# Shaping an antibody Fv against UspA

The target is universal stress protein UspA from Actinomycetes.

Target sequence: MCIVVGHHASEEGRAALQHAHREAGLRGRPLVVVTGPGPVPPDARIPASADVVEIDMPDPADRVLRAAQDRDAELLVVGTRHRSAVGKFLLGSTAQRIVLEAACPVLVVKADPS

Starting Fv, with heavy chain (HC) and light chain (LC) each numbered sequentially: VH: QVQLQESGPGLVKPSETLSLTCTVSGFSVSINGVHWVRQAPGKGLEWLGVILPSGAFIYNTPFTSRLTISVDTSKNQFSLKLSSVTAADTAVYYCARQVYNTLLHWGQGTLVTVSS VL: EIVLTQSPDFQSVTPKEKVTITCRASQSVETMLHWYQQKPDQSPKLLIKHASTLMSGIPSRFSGSGSGTDFTLTINSLEAEDAATYYCQQFYIFPSTFGQGTKLEIK

Every structure and effect described here comes from a model's prediction of the interface, not from measurement.

## CDR-H2 and CDR-H3

HC L52 rests against target V52, and HC N101 against target S49. Is the HC L52I + HC N101G mutant a predicted improvement over the starting design?

Result: No, it is a large step backward, and the start remains the current lead. The model cannot place this mutant reliably, so neither replacement can be singled out.

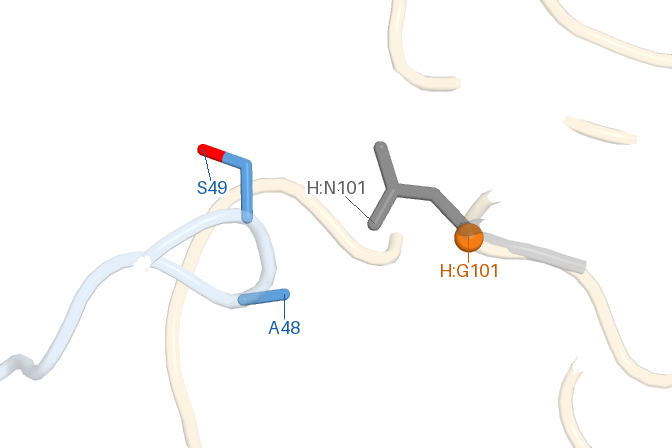
HC N101G overlaid on the earlier pose beside target A48 and S49, with the old side chain gray, the new residue orange and target residues blue. In every panel, a dashed line is a polar contact in that particular model; the description keeps to bonds found in a majority of the models.

Now take HC L52F alone, at that same contact with target V52. Would you expect it to strengthen, weaken or preserve binding?

Result: It strengthens binding greatly, by this prediction, and becomes the current lead. HC F52 still meets target V52. Nearby, HC S54 gains a hydrogen bond to the target E54 backbone, HC A56 reaches target E54, and HC F57 reaches target G38. The larger ring may seat the whole loop better along the target strand.

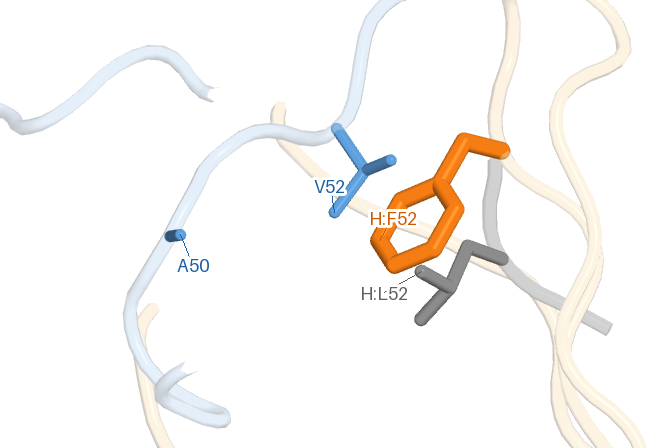
HC L52F with target A50 and V52.

## CDR-H1 and CDR-L3

HC N32 has no steady target contact, while LC F94 lies along target I46, P47 and A48 and shares a backbone hydrogen bond with that isoleucine. Is HC N32L + LC F94W tolerated without loss of predicted affinity?

Result: No, much of the predicted affinity is lost. No reliable pose emerges. Tryptophan may be too bulky for this close fit, though its effect is not isolated.

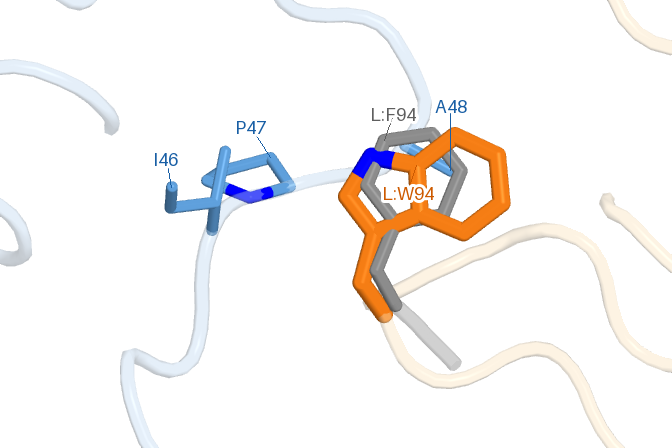
LC F94W with target I46, P47 and A48.

Does HC N32I, changing only that noncontacting asparagine, hurt modelled binding?

Result: No, modelled binding is essentially unchanged, and the replacement is not kept. The isoleucine only grazes target A50, probably too lightly to matter.

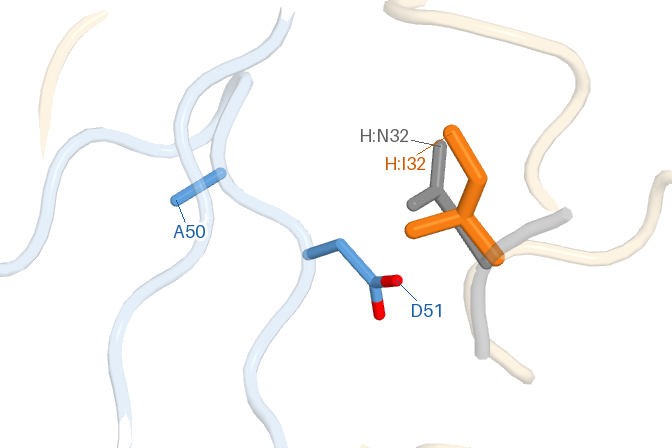
HC N32I with target A50 and D51.

## CDR-L3 and the strand beside CDR-H2

HC S54 hydrogen-bonds to the backbone of target V52 and E54 and touches target V53. LC P95 sits against target P42. Is HC S54R + LC P95W a predicted improvement over the current lead?

Result: No, it is a long step backward. Arginine touches target E54 and makes a backbone hydrogen bond to it, and tryptophan meets target P42. However, the bond to target V52 disappears and the pose shifts, separating HC A56, I58 and T61 from target V52, I46 and P42, respectively. The added bulk plausibly pushes the binder out of place.

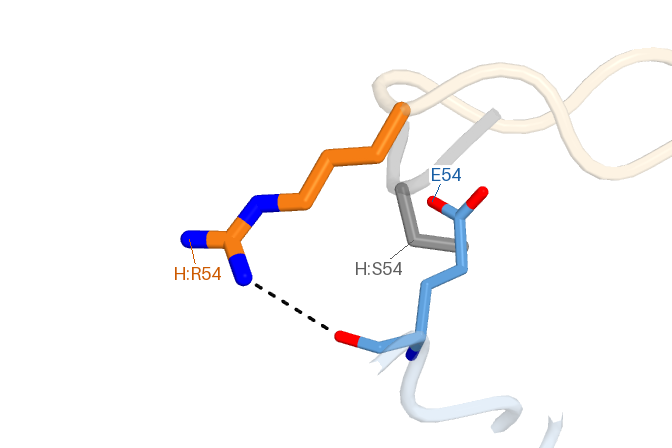
HC S54R with target E54, the earlier binder overlaid on the new pose.

LC I93 leans on target R45, while HC N32 has no stable partner. Should we expect HC N32L + LC I93K to strengthen, weaken or preserve binding?

Result: It weakens predicted binding sharply. The model finds no dependable arrangement. Repulsion between lysine and target R45 is a reasonable guess, but HC N32L is never tested alone and may contribute.

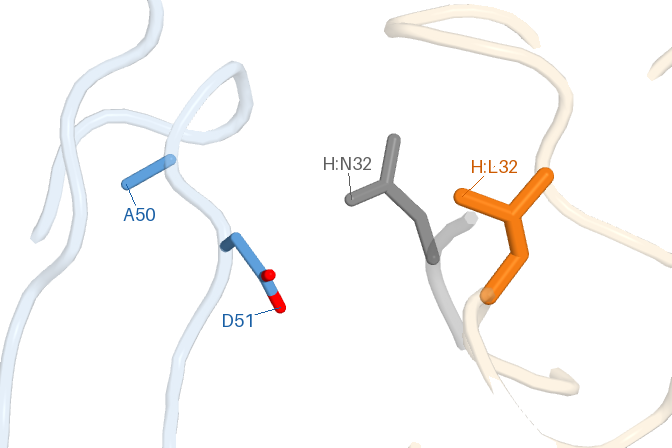
HC N32L overlaid on the earlier pose, with target A50 and D51.

LC F91 covers target A48. Is LC F91D tolerated without loss of computed affinity?

Result: No, computed affinity falls steeply. The binder's placement becomes uncertain, and here a single replacement is responsible. Aspartate likely removes a nonpolar contact and puts a charge where burial is costly.

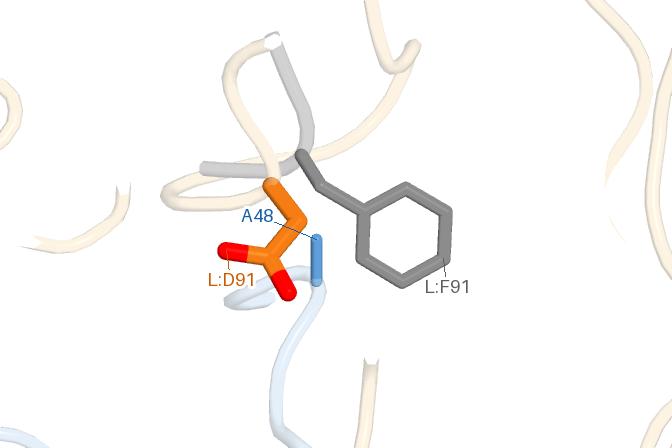
LC F91D with target A48.

Return to HC S54 and its two hydrogen bonds to the target backbone. Does HC S54N hurt predicted binding?

Result: Yes, it hurts predicted binding. Asparagine keeps the contact with target V53 and the bond to target E54, but loses the bond to target V52. Serine's short hydroxyl side chain seems better placed to serve both.

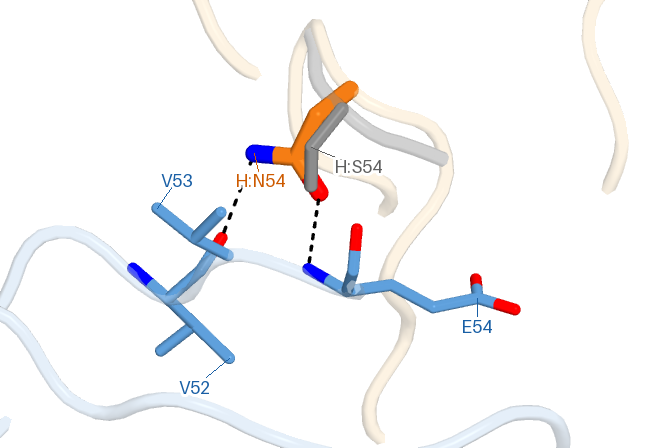
HC S54N with target V52, V53 and E54.

HC F52 contacts target V52, and LC I93 contacts target R45. Is HC F52I + LC I93F a modelled improvement over the current lead?

Result: No, it is a major setback. With no trustworthy pose, contacts cannot explain why. Giving up the favorable HC F52 ring probably contributes, and a ring at LC 93 may fit poorly.

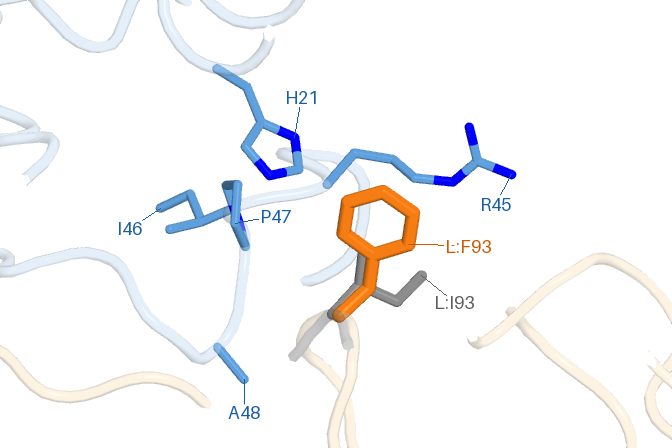
LC I93F with target H21, R45, I46, P47 and A48.

HC I58 nestles against target V40 and I46, while HC F52 meets target V52. What is your estimate for HC F52I + HC I58L: stronger, weaker or preserved binding?

Result: Weaker, by this prediction. Both positions keep their partners, and HC Y59 gains contacts with target V40, P41 and P42. Yet HC S54 loses target V53 and its bond to target E54, and HC A56 also loses target E54. This partly reverses the gains seen with HC L52F, suggesting that the ring supports the strand contacts.

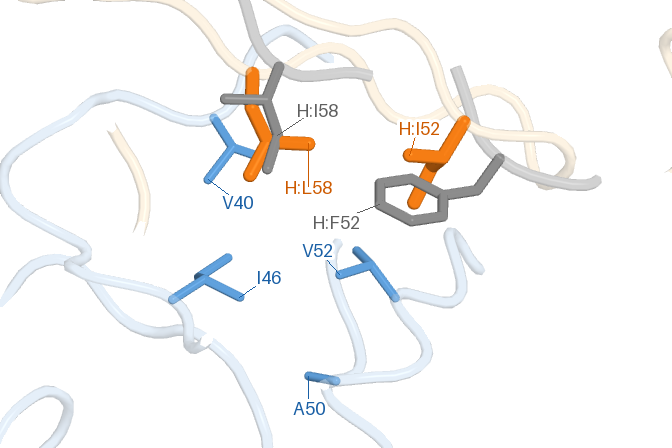
HC F52I + HC I58L with target V40, I46, A50 and V52.

Small HC A56 touches target V52 and E54, the residues whose backbone HC S54 bonds to. Is HC S54R + HC A56M tolerated without loss of predicted affinity?

Result: No, predicted affinity drops heavily. Methionine spreads across target T35, V40, V52 and E54, and both new residues make backbone hydrogen bonds to target E54. However, the serine's bond to target V52 is gone, and LC F94 leaves target P47. Arginine is a suspect, since it appears in two poor mutants, but neither isolates it.

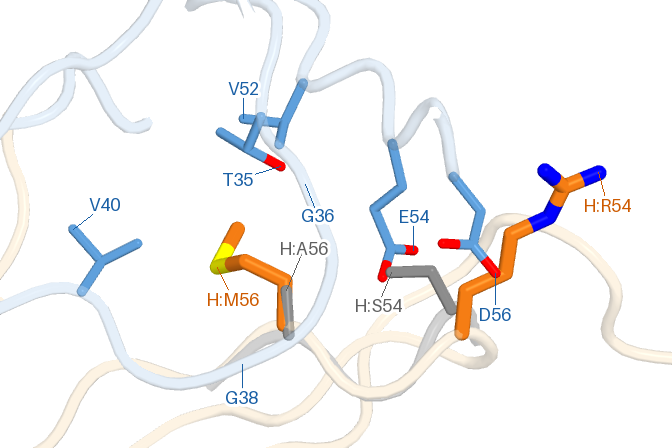
HC S54R + HC A56M with target T35, G36, G38, V40, V52, E54 and D56, the earlier binder overlaid on the new pose.

## The target loop from G38 to A48

HC F57 touches target G38 and P39 and pairs backbone to backbone with target V40. LC Y92 touches target H21 and pairs likewise with target A48. Does HC F57D + LC Y92W hurt computed binding?

Result: Yes, computed binding suffers. Both backbone bonds survive, as do the contacts with target P39 and H21. Aspartate loses target G38 and sits near target E54, so charge repulsion is a plausible cause, although tryptophan may share the blame.

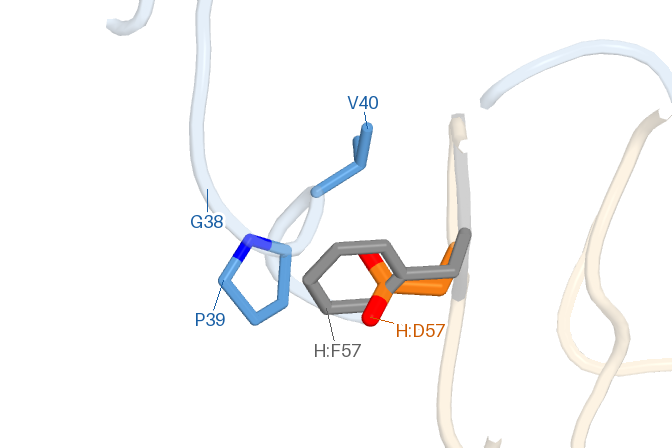
HC F57D with target G38, P39 and V40.

Consider HC F57 again, on target G38 and P39, together with LC I93 on target R45. Is HC F57T + LC I93L a predicted improvement over the current lead?

Result: Yes, a large one, and this mutant becomes the current lead. Threonine keeps the backbone bond to target V40 without the ring's packing, and leucine still meets target R45. The ring is apparently dispensable here, but the contacts neither explain the gain nor assign it to one replacement.

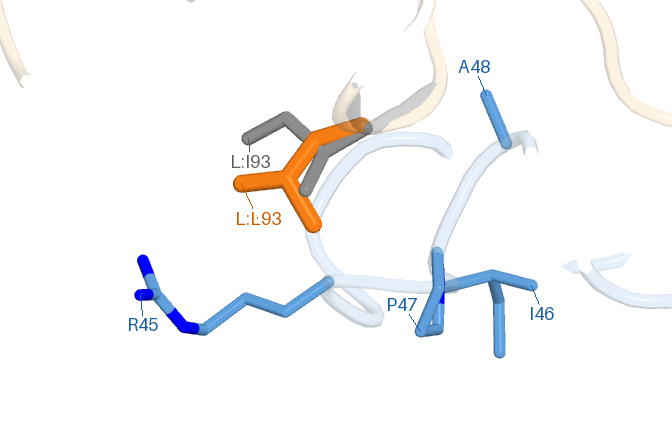
LC I93L with target R45, I46, P47 and A48.

Neither HC G33 nor LC S96 touches the target consistently. Would you expect HC G33V + LC S96L to strengthen, weaken or preserve binding?

Result: It strengthens predicted binding, and both replacements join the current lead. Valine makes no steady target contact, leucine just brushes target A48, and LC P95 loses target P42. These contacts offer little explanation, though better packing within the Fv is possible.

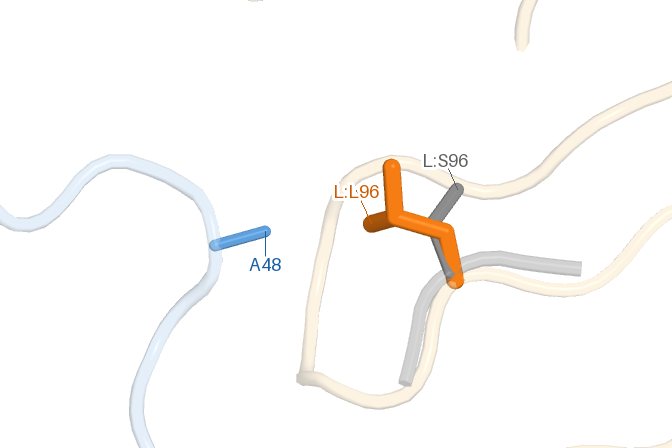
LC S96L with target A48.

HC A56 lies against target V52 and E54, while LC Y92 meets target H21 and bonds to the target A48 backbone. Is HC A56L + LC Y92T tolerated without loss of modelled affinity?

Result: No, modelled affinity falls greatly, and the current lead stands. No convincing pose remains. Leucine may crowd the strand, or threonine may be too short to reach target H21.

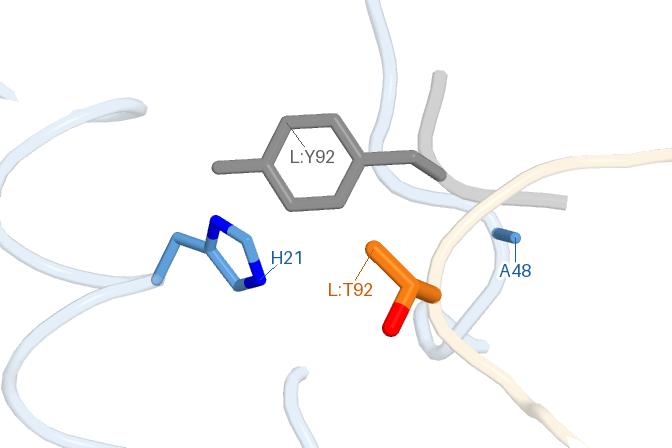
LC Y92T with target H21 and A48.

## What UspA wants from a binder

The best design carries HC G33V + HC L52F + HC F57T + LC I93L + LC S96L. Its interface is confidently modelled, and it is predicted to bind far better than the start.

Its sequence: VH: QVQLQESGPGLVKPSETLSLTCTVSGFSVSINVVHWVRQAPGKGLEWLGVIFPSGATIYNTPFTSRLTISVDTSKNQFSLKLSSVTAADTAVYYCARQVYNTLLHWGQGTLVTVSS VL: EIVLTQSPDFQSVTPKEKVTITCRASQSVETMLHWYQQKPDQSPKLLIKHASTLMSGIPSRFSGSGSGTDFTLTINSLEAEDAATYYCQQFYLFPLTFGQGTKLEIK

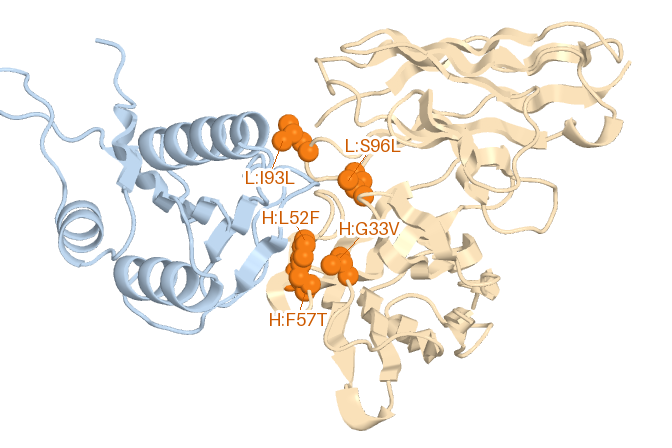
The whole final complex, with the target pale blue, the binder pale orange and side chains that differ from the start as orange spheres.

Along target V52 to E54, the predictions favor phenylalanine at HC 52 and serine at HC 54, both supported by single replacements. Alanine seems suitable at HC 56, although larger residues appear only in double mutants.

Along the target loop, they favor keeping the backbone bonds from HC 57, LC 94 and LC 92 to target V40, I46 and A48, respectively. Around these bonds, the best design packs HC I58 on target V40 and I46, LC L93 on target R45, LC Y92 on target H21, and LC F91 and F94 on target A48. Neutral threonine at HC 57 is favored together with LC L93, as is the nonpolar pair HC V33 and LC L96.

The predictions argue most directly against aspartate at LC 91 and asparagine at HC 54. The double mutants add more tentative warnings: avoid extra bulk at HC 54, HC 56, LC 94 and LC 95, and avoid placing a like charge beside target R45 or E54.